The target is the anti-sigma factor antagonist from Cyanophyceae.

Target sequence: MSINVKLLELSGILDGVRGNELRREVSDILANGADILLLDMKEVKFIDSSGLGALVSAMQMARNANTKLFVCSISDQVRMLFELTKMDRIFQTFADQDEFNRQVLATQ

Starting nanobody, numbered sequentially along the chain: QVQLQESGGGLVQAGGSLRLSCTTSGFTSGIRSVSWFRQAPGEEREFVGAIRRIGGTTNYADSVKGRFTISRDNAKNTFYLQMNSLKTEDTAVYYCAALARIGDYFGGKLGYYYWGQGTQVTVSS

Structure prediction before any mutation:
Amino acid sequence: MSINVKLLELSGILDGVRGNELRREVSDILANGADILLLDMKEVKFIDSSGLGALVSAMQMARNANTKLFVCSISDQVRMLFELTKMDRIFQTFADQDEFNRQVLATQ
Amino acid sequence: QVQLQESGGGLVQAGGSLRLSCTTSGFTSGIRSVSWFRQAPGEEREFVGAIRRIGGTTNYADSVKGRFTISRDNAKNTFYLQMNSLKTEDTAVYYCAALARIGDYFGGKLGYYYWGQGTQVTVSS
């Protein structure tokens, strides 16, 4: 009953530079294998358009690798940006890691 | 090598008590939290409860709240699930899972969920 679940805790400002690093990090994680990847954004203070593009790229890479990607702990500011850009239609989000554990880890 | 091993399962009558142990070894970066799950035959896995390293805070599924207690013994690297007032619907394989940090990236910290092999609990009427 061992499902491969990895957690990536992000921090800072998700801009073009950090977005490129995120793409590389996700690529490395997926190359080493994962059934589920959770992005914890508790420490992410701001996201620009390049950062949003990186998140979309991460979702596309996860889908290509047959990995389910989830997001948790987005700030109110990031939530508003997700709604305005319709990213809430792409990403399934959880309030925090505890909610992810209860709803996703339990149903595996 | 990182290892989680559950023990303490067995057959117990309804209304009885049982204590499960989750013994940990090989976690160089330390454990961030431990969770207990259970799975009955033909059913989905169910969250039972968890304990966090920082603060030692616990939380429980509604189905076990007030009957089950999670605790930790740092000296023995062991986490416990004390199960009281057991019911037949508590019959399941019980698993412990540990979230531990396994690395760092430029802008991120990478964690991984490790799973034990499970221990059978059977509650007879």

All structures and outcomes described here are computed predictions, not experimental measurements.

## Design 1: L110G

What happens when L110G removes a side chain from the binder's CDR3 loop?

Result: The substitution is predicted to be very harmful. L110 rests against I29 on a target helix, and with glycine the binder has no reliable modelled placement. Losing that hydrophobic contact and loosening the backbone may both contribute.

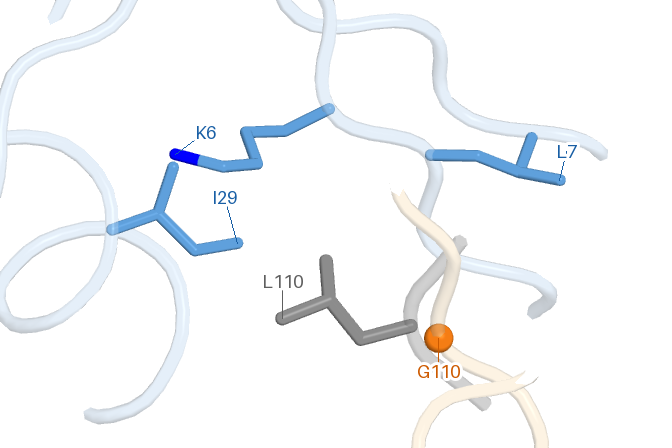
L110G near target K6, L7 and I29, with the old side chain gray, the new residue orange and target residues blue. Dashes in these pictures mark polar contacts in a single prediction; the text counts only contacts that most of the models share.

## Design 2: Y105F

Does CDR3 need the hydroxyl that Y105F takes away?

Result: Its removal is predicted to be harmful. Y105 hydrogen-bonds to target D28 and lies against L8, E25, D28 and I29, whereas phenylalanine keeps only the E25 contact. The hydroxyl probably helps hold the ring across this patch.

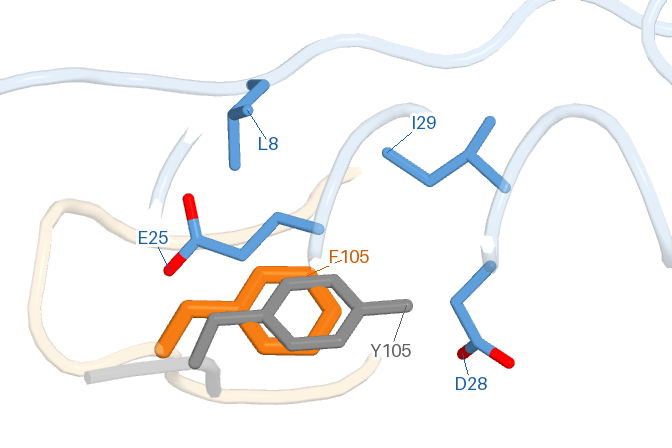
Y105F beside target L8, E25, D28 and I29.

## Design 3: Y113F

How does the same exchange fare later in CDR3, as Y113F?

Result: This too is predicted to be harmful. Phenylalanine preserves the backbone hydrogen bond to target V5 and the packing against V5 and L105, but it only touches N101, where tyrosine makes a hydrogen bond. That polar link appears useful, although binder Y105 also gives up contacts to its neighbour F106.

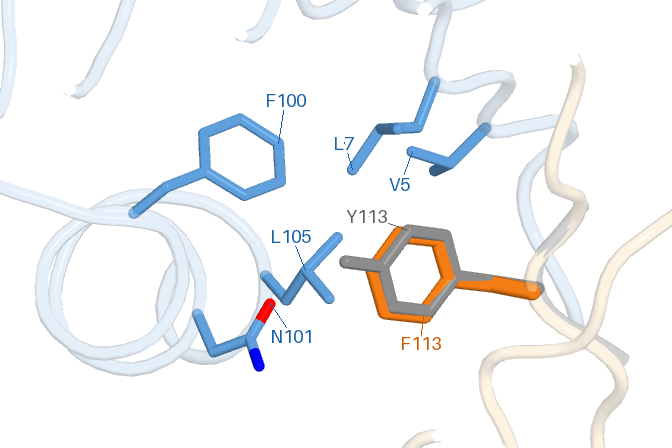
Y113F among target V5, L7, F100, N101 and L105.

## Design 4: L99F

What does a larger hydrophobic residue do near the start of CDR3, in L99F?

Result: The prediction is a strongly harmful change. Both residues touch target L7, but with phenylalanine, binder Y105 loses its contacts with target L8 and I29. The added bulk may shift how the loop sits.

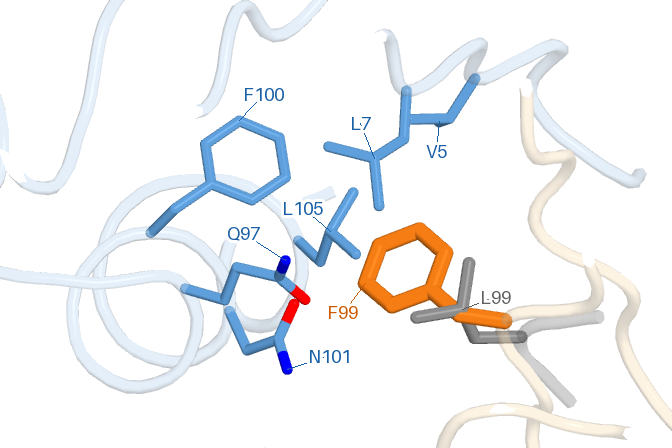
L99F with target V5, L7, Q97, F100, N101 and L105.

## Design 5: L110Y

Can an aromatic ring take the place of leucine, as in L110Y?

Result: Tyrosine is predicted to be very harmful. The incumbent sets L110 against target I29, while this variant cannot be placed on the target with confidence. The ring may be too large or too rigid for the site.

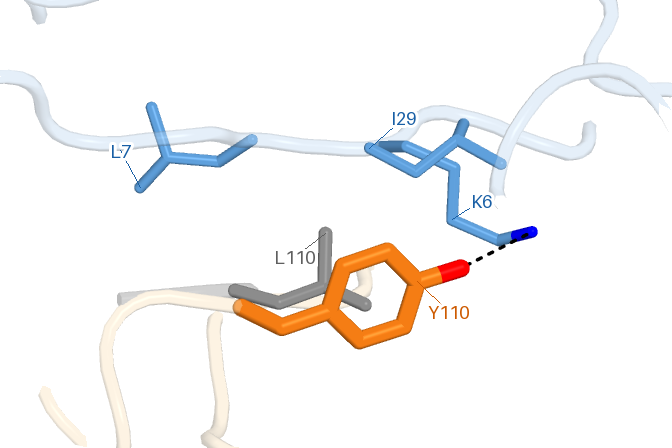
L110Y near target K6, L7 and I29.

## Design 6: Y105V

What if Y105V trades a ring for a small branched side chain?

Result: The trade is predicted to be severely harmful, so the starting design is still the incumbent. Valine touches target E25 but loses L8, I29 and the hydrogen bond to D28. Phenylalanine has the same losses at less cost, suggesting that the ring contributes something these contacts do not capture.

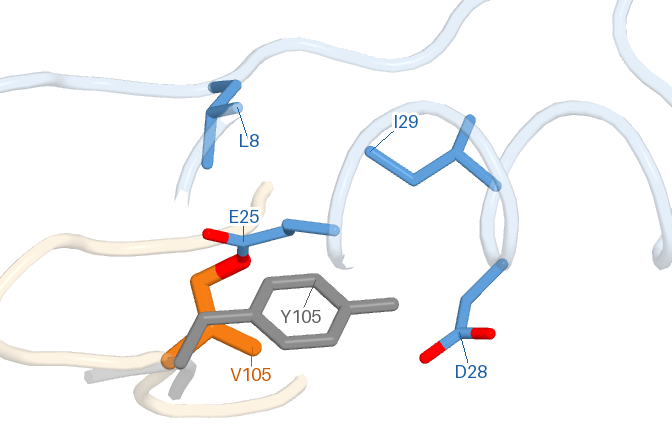
Y105V beside target L8, E25, D28 and I29.

## Design 7: G111Y

How does CDR3 respond when G111Y puts a large side chain where there is none?

Result: G111Y is predicted to be helpful and enters the incumbent. The backbone hydrogen bond to target L7 survives, and the new ring lies over L7 and E9 on the target strand. Binder R32 also gains packing with target L7, a salt bridge to D40 and a hydrogen bond to Q97. Tyrosine seems to cover unused surface while helping to position R32.

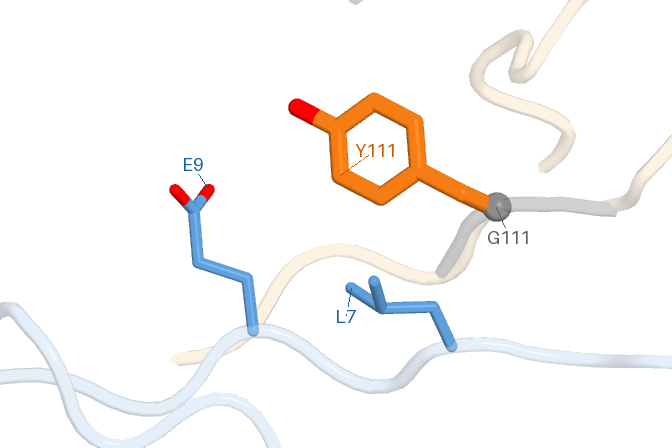
G111Y next to target L7 and E9.

## Design 8: Y113E

Can a carboxylate stand in for the phenol, as in Y113E?

Result: Glutamate is predicted to be highly harmful. In the incumbent, Y113 nestles against target V5, F100 and L105 and hydrogen-bonds to N101. The variant has no dependable bound arrangement, plausibly because a charge suits this largely hydrophobic site poorly.

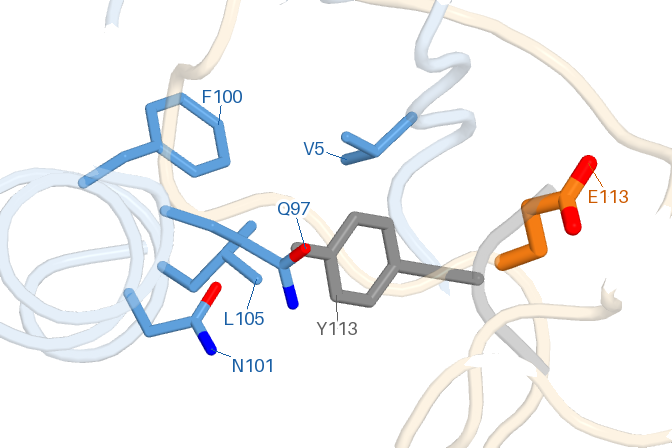
Y113E laid onto the incumbent's pose, with target V5, Q97, F100, N101 and L105.

## Design 9: K109L

What follows when K109L removes a positive charge from CDR3?

Result: A harmful effect is predicted. Leucine retains the backbone hydrogen bond to target E9 but not lysine's packing against it, and binder R32 and S33 lose their hydrogen bonds to target Q97. A positive side chain may be the better neighbour for acidic E9.

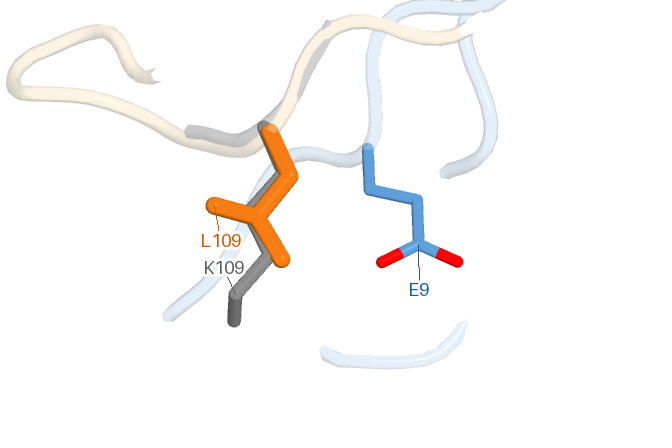
K109L beside target E9.

## Design 10: K109R

And if K109R keeps the charge but changes its shape?

Result: Arginine is predicted to be harmless, with no clear gain, so the incumbent keeps K109. Like leucine, it holds the backbone bond to target E9 and loses the packing. The comparison suggests that charge matters more here than that packing does.

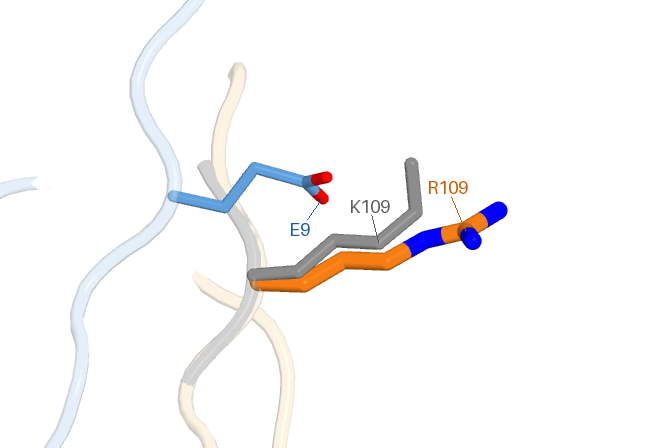
K109R beside target E9.

## Design 11: F106P/G108S

What comes of changing two CDR3 residues together, in F106P/G108S?

Result: The pair is predicted to be helpful, and both join G111Y in the incumbent. Binder position 106 exchanges its contact with target E21 for a backbone hydrogen bond to R18. Where G108 only grazes the target, S108 touches L8 and hydrogen-bonds to R18 and E25. Proline may stiffen the loop while serine ties it to the helix, but neither is tested alone.

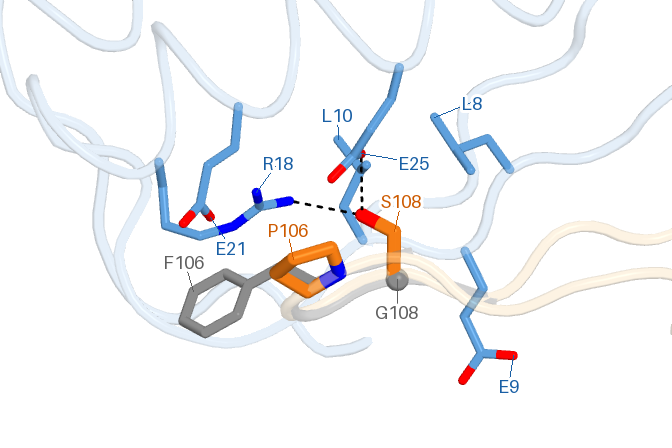
F106P/G108S with target L8, E9, L10, R18, E21 and E25.

## Design 12: G30S

Does replacing a CDR1 glycine, through G30S, make a difference?

Result: The substitution is predicted to be essentially neutral and is not carried forward. Neither residue has a lasting contact with the target. Some contacts shift elsewhere, including loss of the salt bridge from binder R32 to target D40, with little net effect.

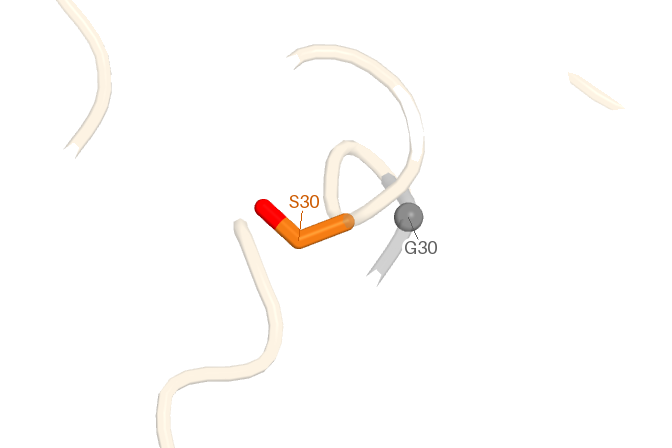
G30S, with no target residue close enough to be drawn.

## Design 13: L110E

How does a negative charge fare on the incumbent, introduced by L110E?

Result: It is predicted to be very harmful. L110 now touches both target L8 and I29, and glutamate keeps only I29. Binder Y111 also loses a hydrogen bond to target E9. A carboxylate is probably costly against this hydrophobic patch, especially with acidic target residues nearby.

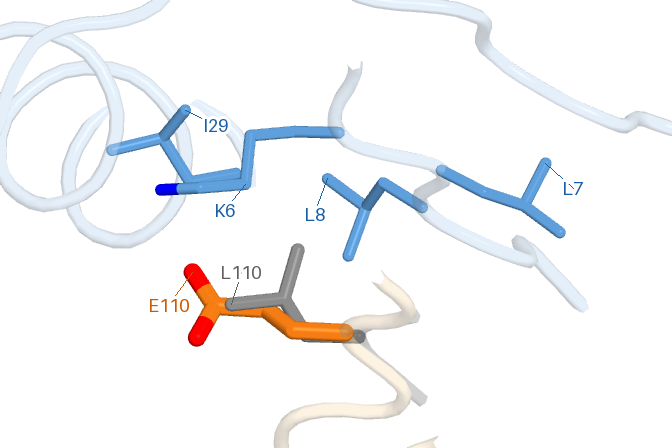
L110E near target K6, L7, L8 and I29.

## Design 14: Y105V revisited

With P106, S108 and Y111 now in the binder's loop, what does Y105V do?

Result: Once again, valine is predicted to be severely harmful. It reaches only target E25, giving up L8, I29 and the D28 hydrogen bond. The remodelled loop apparently still depends on tyrosine's length and polar tip.

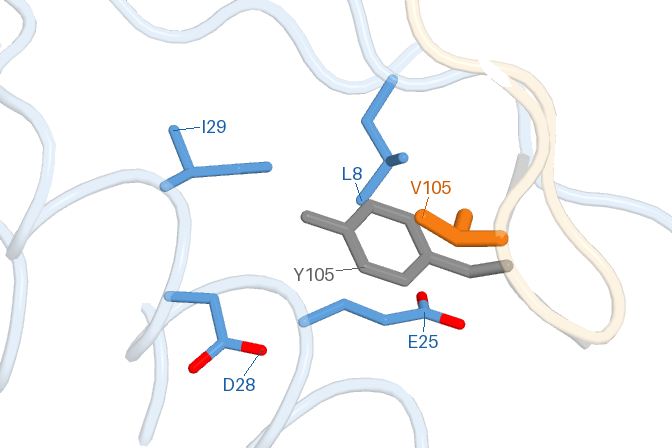
Y105V in the altered loop, beside target L8, E25, D28 and I29.

## Design 15: L110K

What about a positive charge in place of leucine, with L110K?

Result: Lysine is predicted to be harmful, though less so than glutamate. It keeps the contact with target I29 and adds a salt bridge to D28, but loses L8. The ion pair may partly make up for a poorer hydrophobic fit.

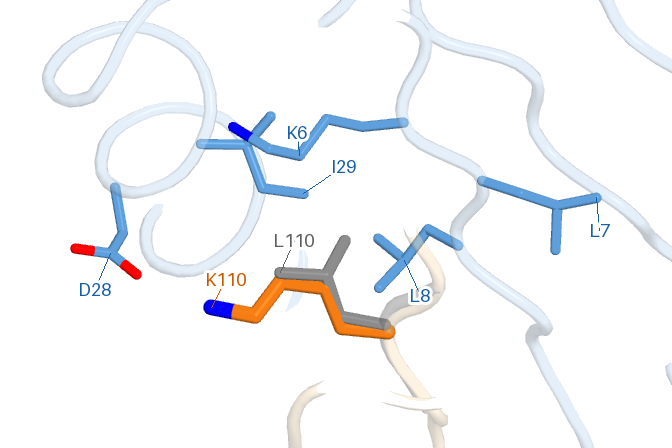
L110K near target K6, L7, L8, D28 and I29.

## Design 16: R52H

In CDR2, what is the effect of shortening a basic side chain with R52H?

Result: Histidine is predicted to be helpful, and this design becomes the incumbent. The salt bridge from R52 to target D98 gives way to a hydrogen bond and packing with the same residue, while binder F37 gains contact with target N101. The compact ring may let this face of the nanobody fit the helix more closely.

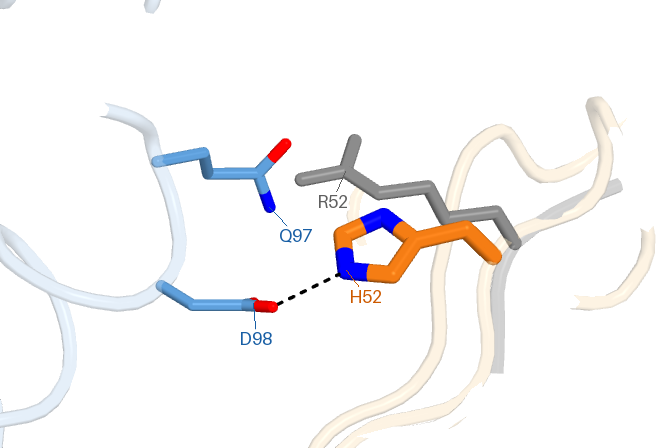
R52H beside target Q97 and D98.

## Design 17: S33R/L110I

What happens when S33R/L110I lengthens a CDR1 side chain and moves a branch point in CDR3?

Result: Together they are predicted to be harmful, and neither is kept. R33 maintains serine's hydrogen bond to target Q97, but neighbouring binder R32 loses its contacts with target L7, D40 and Q97. I110 touches target I29 without reaching L8. Crowding in CDR1, poorer packing in CDR3 or both could be responsible.

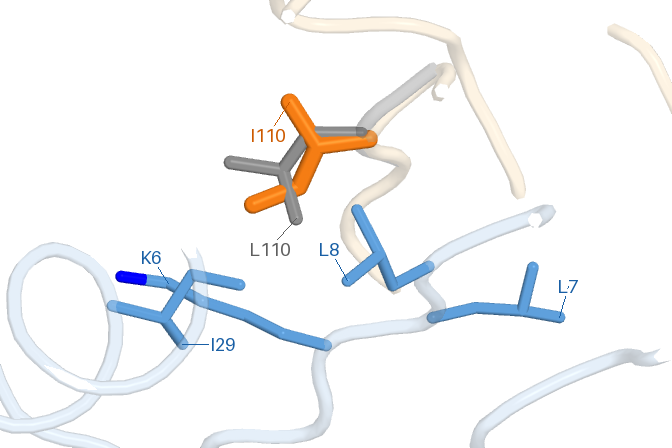
L110I near target K6, L7, L8 and I29.

## What the target wants

The best design overall carries R52H/F106P/G108S/G111Y. It is predicted to be far better than the start, and its interface is modelled with confidence.

Final sequence: QVQLQESGGGLVQAGGSLRLSCTTSGFTSGIRSVSWFRQAPGEEREFVGAIHRIGGTTNYADSVKGRFTISRDNAKNTFYLQMNSLKTEDTAVYYCAALARIGDYPGSKLYYYYWGQGTQVTVSS

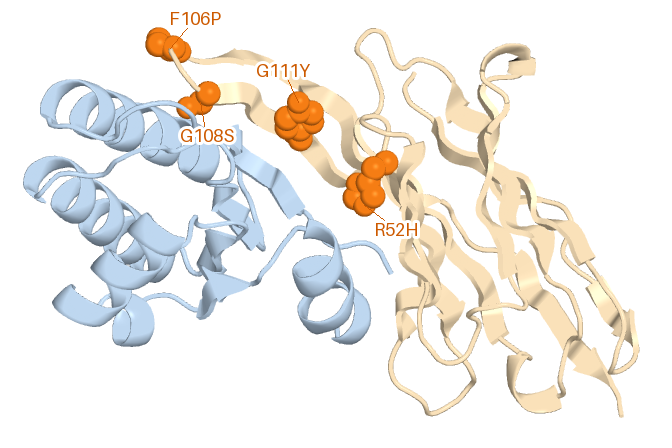
The final complex, with the target pale blue, the binder pale orange and the side chains that differ from the start as orange spheres.

The predictions favor a CDR3 that runs along the target's strand, with backbone hydrogen bonds from binder G107, K109, Y111 and Y113 to target S11, E9, L7 and V5, respectively. They favor tyrosine at binder positions 105, 111 and 113, where each ring packs against the target and hydrogen bonds reach D28, E9 and N101. Leucine is preferred at binder position 110, against target L8 and I29, and at 99, against target L7. Position 109 does best with lysine or arginine.

Around this core, the predictions favor binder P106 and S108 as a pair facing target R18 and E25, and histidine at 52 facing target D98. Binder R32 and S33 supply further polar contacts, and framework F37 and F47 lie against the target helix around N101, though none of these four is varied alone.

The changes to avoid, by the same predictions, are removing the hydroxyl or ring at binder positions 105 and 113, enlarging 99 to phenylalanine, replacing the charge at 109 with leucine, and making 110 tiny, aromatic or charged.